# Designing a minibinder against RuvC

The target is the bacterial crossover junction endodeoxyribonuclease RuvC.

Target sequence: MKVLGVDPSCRSTGYGIVEQGEGGKLRALEFGAIPVSRKHSLAQTLSIVHSRITSLISEFLPDVVSMEAVFYAQNVRSAFKLGAVRGVVMLAAESSGVPVVEHSATEIKLAVTGFGRASKESVQKMVKIALALSETPHPDDASDALAAAICHLNTEKLRAQVKASYEAQSAGRG

Starting binder: MDEELIRQIVRAIRELDPDIDVSDEEIERAARIVIRYYREQLGIEATPEKLKNYVPFIVYIIRELR

Co-folded model of the target and the binder:
Amino acid sequence: MKVLGVDPSCRSTGYGIVEQGEGGKLRALEFGAIPVSRKHSLAQTLSIVHSRITSLISEFLPDVVSMEAVFYAQNVRSAFKLGAVRGVVMLAAESSGVPVVEHSATEIKLAVTGFGRASKESVQKMVKIALALSETPHPDDASDALAAAICHLNTEKLRAQVKASYEAQSAGRG
Amino acid sequence: MDEELIRQIVRAIRELDPDIDVSDEEIERAARIVIRYYREQLGIEATPEKLKNYVPFIVYIIRELR
Repeated sequence: MKVLGVDPSCRSTGYGIVEQGEGGKLRALEFGAIPVSRKHSLAQTLSIVHSRITSLISEFLPDVVSMEAVFYAQNVRSAFKLGAVRGVVMLAAESSGVPVVEHSATEIKLAVTGFGRASKESVQKMVKIALALSETPHPDDASDALAAAICHLNTEKLRAQVKASYEAQSAGRG
Repeated sequence: MDEELIRQIVRAIRELDPDIDVSDEEIERAARIVIRYYREQLGIEATPEKLKNYVPFIVYIIRELR
């Protein structure tokens, strides 16, 4: 399974592509940030993000796009801008035939560190360890995008194991 | 061993989400799988002190199986 994690923010959009190989080992195929200029209009920013996410999907062929769920924003203007960027990422994924999933900040922290109130620094450290990276991914948006991807991979593996356990029990009835 | 911790987790899950649509046996199976994940992937041993971490994660894992 290959997951494209995406972390939109007001300043940039982080991305990270994580693959789960045999034995459940995770590796990063590519990660970074989509830079946007303060000189860009919102429409120009959305076009850049759409184009870059579409290109990443075409190049790496992820099975799913994973994002952090956002329920609250600090102010109305930031909420609209963030929502527009998130909407463009979702549009790019759906237009490419790739489903989008969302995970809460707490769910990501639990899946990556085992602690739902973990600091950002703890999450970044565990991302580095889980992916066997030589240094913490930069910018922070890239680390957060990788965390969203790791969360999905670990969660789906655990869910598959639990589901298999339930089906084995049900088959014994029959 | 883990048996008393598993029973505590089942009770805590039933208190947190009384309407969860799985049996106690199913919760126990999920709990054992998640506890193994904590040990093997995160290096975290299962203890009663960490109950608050296990319960919400187990609910999160089970929730999407419906």

All structures and outcomes below were computed, and none has been checked by experiment.

## Binder helices 2 and 3

The first round was E25D+E26D+Y60T+I61Q. On the binder, Glu25 had hydrogen-bonded to the target's Gln169, Glu26 lay against Tyr166, Tyr60 hydrogen-bonded to His103, and Ile61 packed against Thr155, Leu158 and Arg159. Predicted binding weakened sharply, and the binder could not be reliably placed. Shortening both acids and making the helix 3 pair smaller or more polar may have cost too much contact.

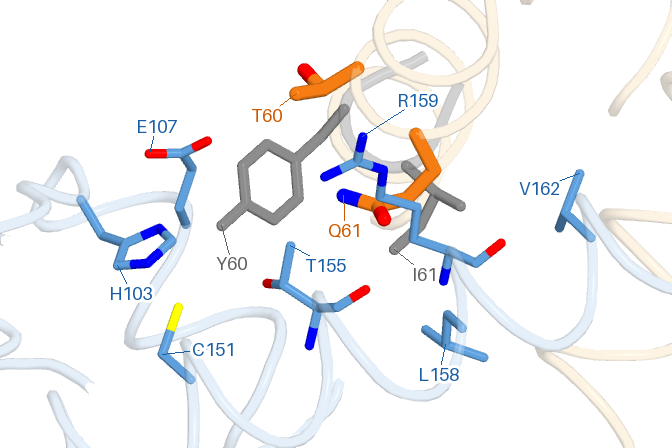
I61Q and Y60T near the target's His103, Thr155 and Leu158, with old side chains gray, new ones orange and target residues blue. Throughout, dashed lines are the polar contacts of just the one model drawn; the text follows the consensus of the predictions, so the two can differ.

Next came I27L+Y37L+Y60R+I62M. Binder Ile27 and Ile62 had only grazed the target's Tyr166, whereas Tyr37 hydrogen-bonded to Asn154 and the Ala111 backbone, and Tyr60 covered Glu107 and Thr155. This was a far poorer predicted binder, with no settled position. Losing both rings was a plausible cause.

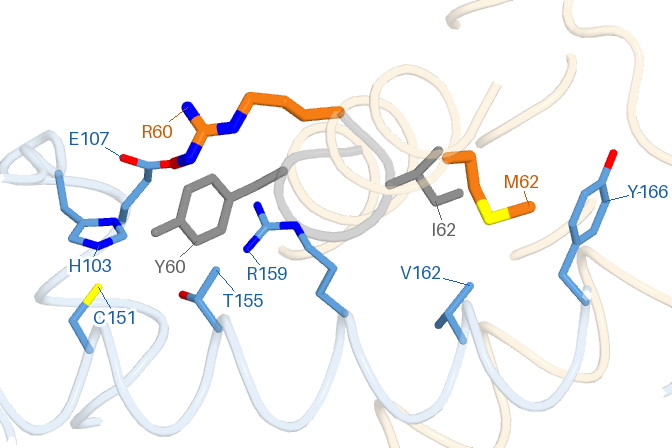
Y60R and I62M near the target's Glu107, Thr155 and Tyr166.

Y37M+E64D altered binder Tyr37, which also packed against the target's Leu158, and Glu64, which rested on Arg159. By the model, binding became much less likely, and no dependable complex emerged. Flexible methionine may have replaced the ring poorly, or aspartate lacked reach.

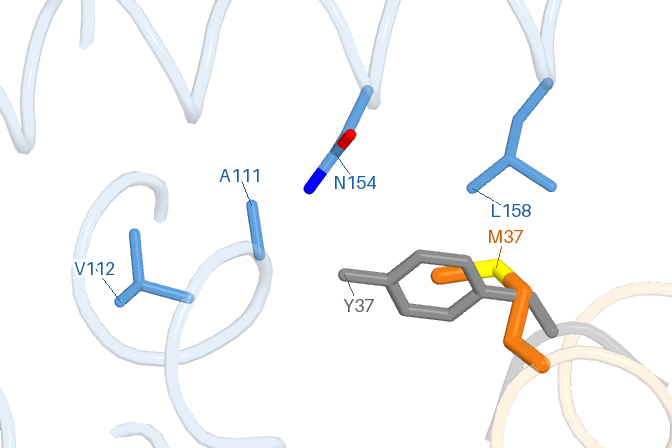
Y37M, with the variant laid onto the earlier pose, beside the target's Ala111, Asn154 and Leu158.

In Q8R+Y37F+N53Q+L65V, binder Gln8 had no lasting contact, Tyr37 sat on the target's Asn154 and Leu158, Asn53 on Phe115, and Leu65 on Arg159, Val162 and Tyr166. The set was predicted to strengthen binding and became the incumbent, the design carried forward. Phe37 kept the packing without the hydrogen bonds, suggesting that the hydroxyl was dispensable. Gln53 stayed on Phe115, and Val65 traded Tyr166 for Lys163. No swap could be credited individually.

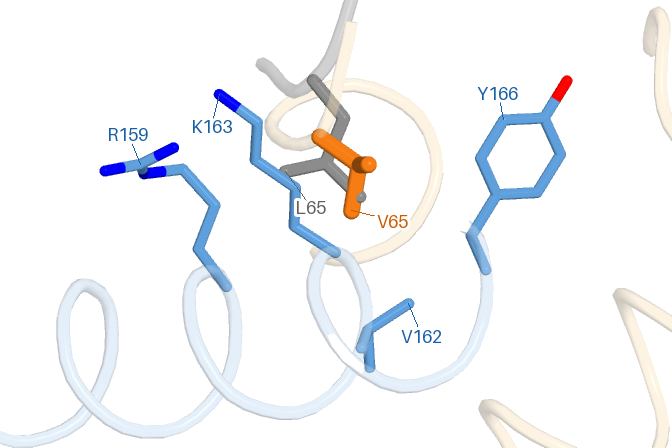
L65V among the target's Arg159, Val162, Lys163 and Tyr166.

Y38L+Y60L+I61W+E64K followed. Binder Tyr38 had touched the target's Gly114, Tyr60 His103 and Glu107, Ile61 Leu158 and Val162, and Glu64 Arg159. Predicted binding fell steeply, leaving the pose unresolved. Tryptophan may have been too bulky, and lysine brought a like charge toward Arg159.

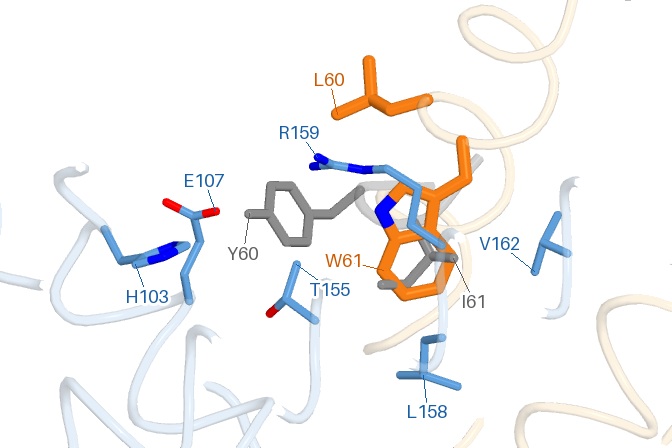
I61W and Y60L near the target's His103, Thr155, Leu158 and Val162.

R29A+F37H+Y60K replaced binder Arg29, hydrogen-bonded to the target's Ser165, along with Phe37 on Asn154 and Leu158 and Tyr60 on His103 and Glu107. Predicted binding hardly moved, so the incumbent stayed. Ala29 made only faint contact, but His37 kept a ring on Leu158, and Lys60 retained the His103 hydrogen bond while forming a salt bridge with Glu107. Gains and losses may have cancelled.

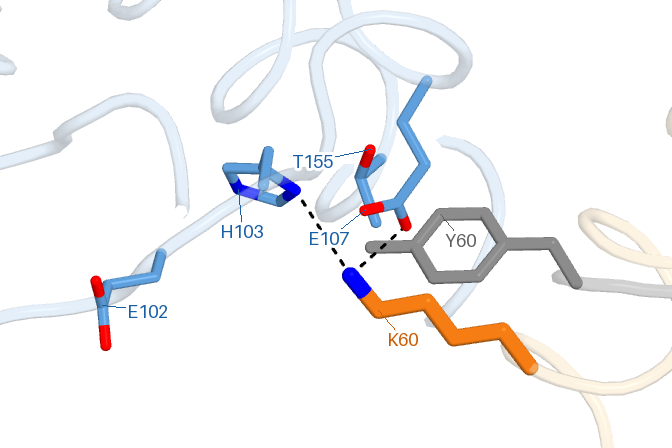
Y60K beside the target's His103 and Glu107.

The next round was R36Y+L42G+Y60R+V65E. Binder Arg36 had no regular partner, Leu42 nestled against the target's Val112, Thr113 and Met126, Tyr60 against Glu107, and Val65 against Arg159, Val162 and Lys163. The variant was far less likely to bind, by the model, and found no clear pose. Deleting one hydrophobic side chain and charging another probably contributed.

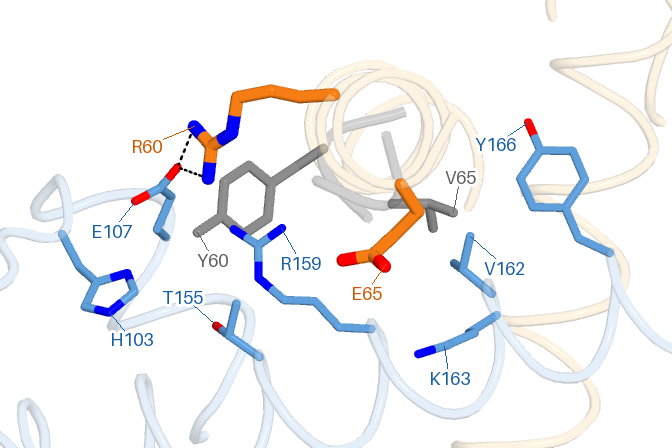
V65E and Y60R near the target's Glu107, Arg159, Val162 and Lys163.

## The target surface from Leu110 to Met126

E26N+F57D changed binder Glu26, on the target's Tyr166, and Phe57, which spanned Leu110, Ala111 and Leu158. It was predicted to diminish binding greatly, and its placement was uncertain. A carboxylate on that nonpolar patch was the likelier problem, since burying charge is costly.

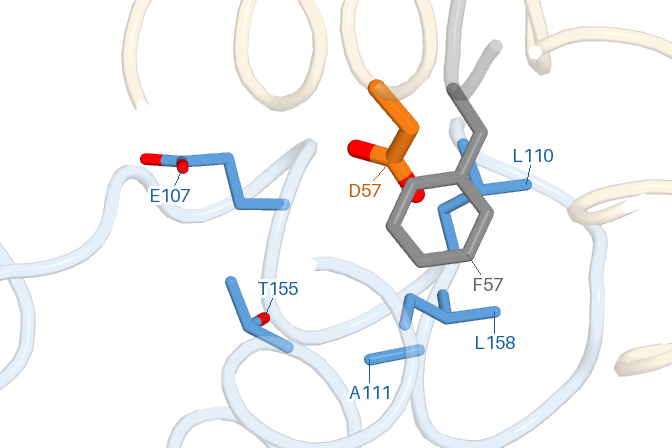
F57D beside the target's Leu110, Ala111 and Leu158.

F57L+I61T revisited binder Phe57 together with Ile61, which touched the target's Thr155, Leu158 and Val162. A much poorer predicted binder resulted. Leu57 reached only Leu110, and Thr61 lost Thr155, so the smaller side chains apparently underfilled the site.

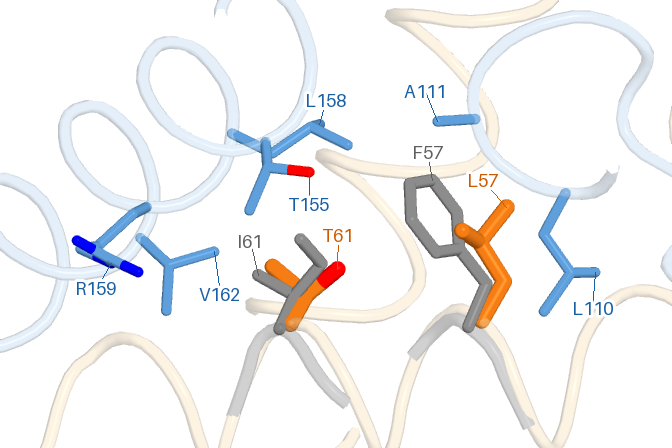
I61T and F57L near the target's Leu110, Ala111, Thr155 and Leu158.

L42F enlarged the binder leucine lying on the target's Val112, Thr113 and Met126. Predicted binding was essentially unchanged, and the swap was not kept. Phe42 held those contacts and added Gly114; the site seemed to accept extra bulk without rewarding it.

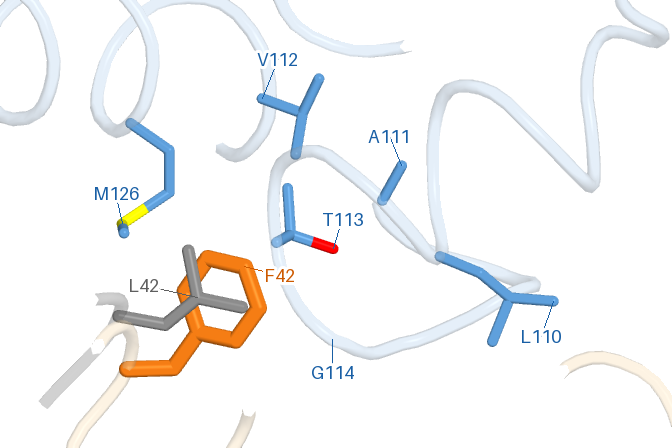
L42F against the target's Val112, Thr113, Gly114 and Met126.

## The target's C-terminal helix and the binder's second helix

E26R reversed the charge of the binder glutamate resting on the target's Tyr166. This was predicted to boost binding, and it joined the incumbent. Arg26 stayed on Tyr166, gained a backbone hydrogen bond there, and hydrogen-bonded to Gln169 and Ser170, while binder Arg29 also settled onto Tyr166. Arginine's long stem and hydrogen-donating tip likely suited an aromatic ring flanked by polar groups.

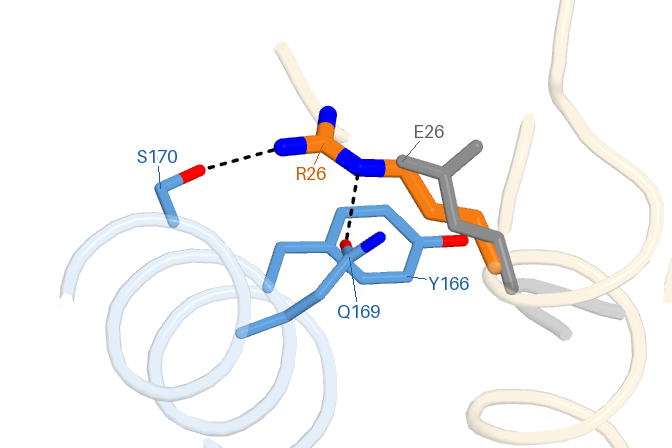
E26R with the target's Tyr166, Gln169 and Ser170.

I33R+L42H involved binder Ile33, packed against the target's Gln161 and Val162, and Leu42, against Val112 and Thr113. The model made binding far less likely and gave no trustworthy arrangement. Both swaps put polar groups where hydrophobic ones had packed, probably at a cost in shedding water.

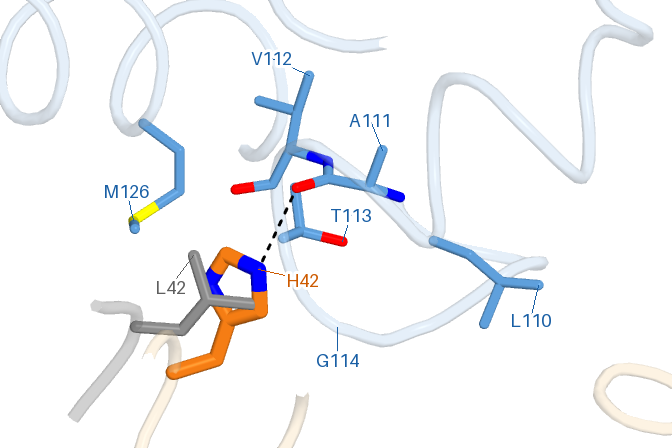
L42H near the target's Val112, Thr113 and Met126.

Then came E25Q+R29N+F37A+E64D. Binder Glu25 had hydrogen-bonded to the target's Gln169 and Arg29 to Ser165 and Gly174; Phe37 lay on Asn154 and Leu158, and Glu64 on Arg159. Predicted binding weakened considerably. Gln25 lost its hydrogen bond, Asn29 bonded to Ser165 and Gln169 but no longer packed, and Ala37 and Asp64 scarcely reached their partners. Since alanine had been tolerated at 29, the missing ring at 37 was a stronger suspect.

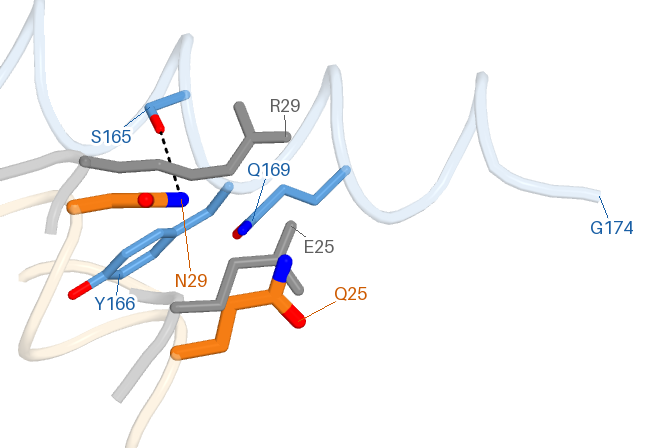
R29N and E25Q near the target's Ser165, Tyr166, Gln169 and Gly174.

## Around the target's Leu110, Gly114 and Lys157

Y38L+P56E swapped binder Tyr38, on the target's Gly114, and Pro56, which just brushed Leu110. The pair made a better predicted binder and was carried forward. Leu38 drew back from Gly114, while Glu56 packed against Leu110. That contact, or removing a proline from helix 3, may have helped. Leu38 was therefore unlikely to explain the fifth round's result by itself.

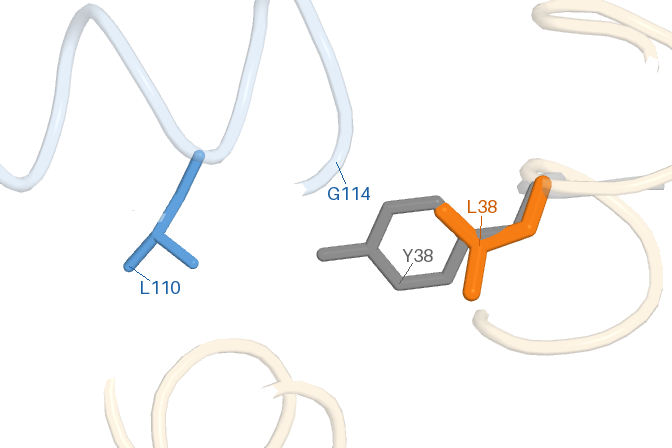
Y38L near the target's Leu110 and Gly114.

F57I changed only the binder ring bridging the target's Leu110, Ala111 and Leu158. It was predicted to weaken binding drastically. Ile57 retained just Leu110, as leucine had, and binder Tyr60 lost its hydrogen bond to His103. Hydrophobicity alone seemed insufficient without the ring's breadth.

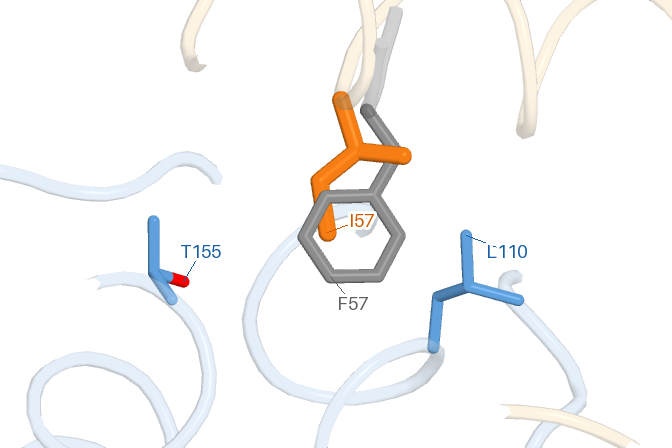
F57I, with the old binder laid onto the new pose, near the target's Leu110 and Thr155.

In L16K+Q41T+R66Q, binder Leu16 and Arg66 had no persistent contacts, and Gln41 skimmed the target's Lys157. By the model, this variant was more likely to bind, and it became the incumbent. The new residues were no more engaged than the old. Elsewhere, binder Phe57 gained Gly114, and Tyr60 gained Leu110 but lost its hydrogen bonds to His103 and Arg159. The contacts did not explain the improvement.

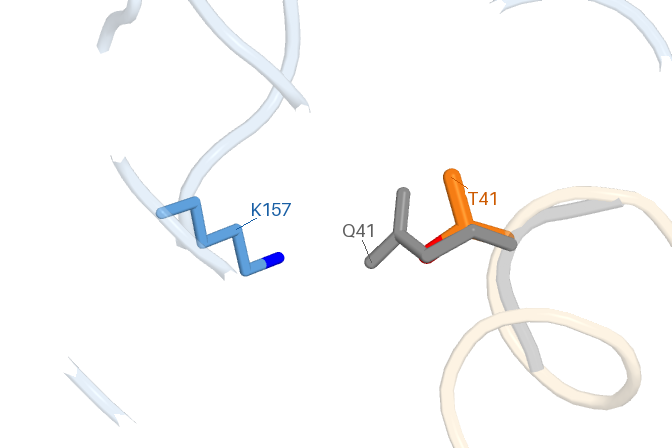
Q41T beside the target's Lys157.

## The target surface from Ser165 to Gly174

R26A+R29Y replaced binder Arg26, hydrogen-bonded to the target's Gln169 and Ser170, and Arg29, bonded to Ser165 and Gly174. Predicted binding was greatly diminished. Ala26 merely packed on Tyr166, and Tyr29 hardly met Ser165, so the lost polar network was the probable cause.

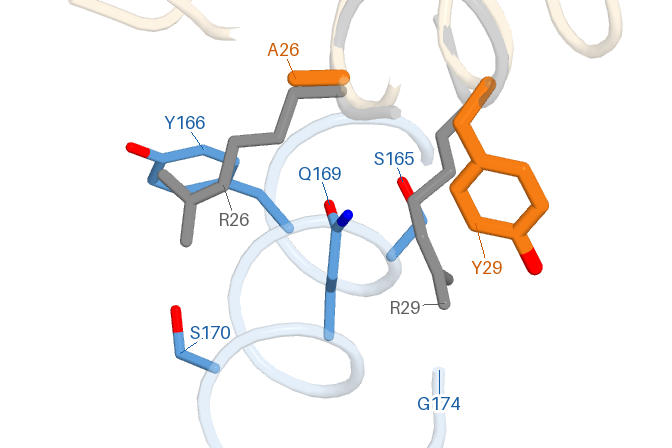
R29Y and R26A near the target's Ser165, Tyr166, Gln169 and Ser170.

R29W+F37M+E64S changed binder Arg29 again, plus Phe37 on the target's Asn154 and Leu158, and Glu64, which lay on Thr155 and Arg159 near the like-charged Glu107 and Glu156. The result was a far poorer predicted binder with no convincing pose. Any relief of repulsion was presumably outweighed by lost packing or tryptophan's bulk.

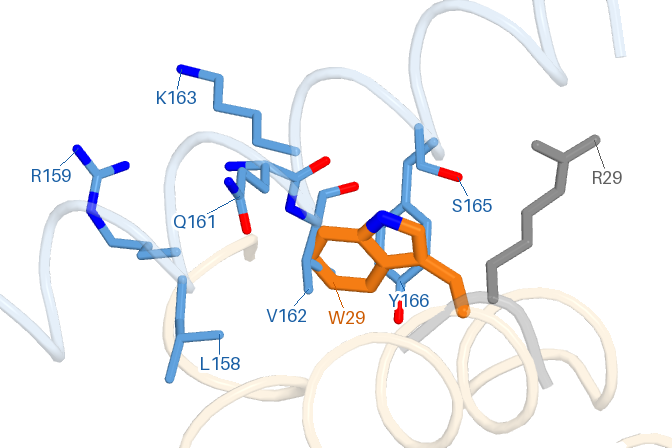
R29W, with the variant laid onto the earlier pose, near the target's Val162, Ser165 and Tyr166.

R26T+I27Y altered binder Arg26, which reached the target's Tyr166, Gln169 and Ser170, and Ile27, at the fringe of Tyr166. Binding became much less likely, by the model. Thr26 still packed on Tyr166 but made no hydrogen bonds, Tyr27 found no steady partner, and binder Arg29 slipped off Tyr166. Threonine was probably too short, although Tyr27 may also have disturbed the fold.

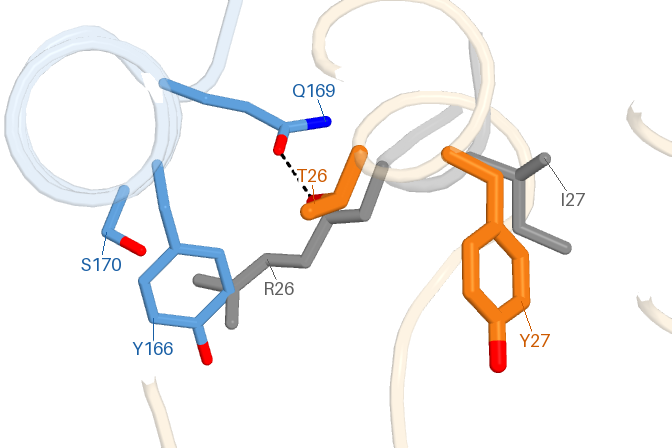
R26T and I27Y near the target's Tyr166, Gln169 and Ser170.

## The whole interface

The best design carried Q8R+L16K+E26R+Y37F+Y38L+Q41T+N53Q+P56E+L65V+R66Q. It was a far better predicted binder than the start, with a confidently modelled interface.

Final binder: MDEELIRRIVRAIREKDPDIDVSDERIERAARIVIRFLRETLGIEATPEKLKQYVEFIVYIIREVQ

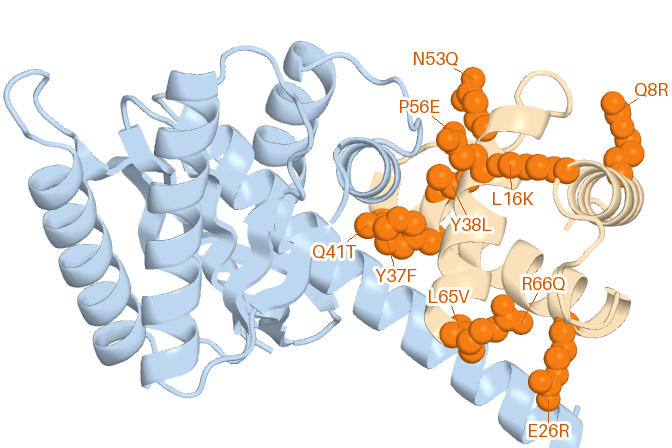
The final complex, with the target pale blue, the binder pale orange and side chains that differ from the start as orange spheres.

The predictions favor a nonpolar center with polar contacts at its edge. The clearest preferences, each isolated by a single swap, are binder Phe57 across the target's Leu110, Ala111 and Leu158, and binder Arg26 reaching Tyr166, Gln169 and Ser170.

With less certainty, they favor a ring at binder position 37 against the target's Leu158, leucine or phenylalanine at 42 against Val112, Thr113 and Met126, and compact hydrophobic residues at 33, 61 and 65 around Val162. Binder Tyr60 suits the target's Glu107 and Thr155, and Arg29 suits Ser165, though lysine at 60 and alanine at 29 were tolerated together. Glu64 lends packing against the target's Arg159 despite the acids nearby.

The predictions argue against smaller side chains at binder position 57, short ones at 26, and charged or polar groups on the hydrophobic patches. Most of these warnings come from combined swaps, so the blame on any one residue remains an inference.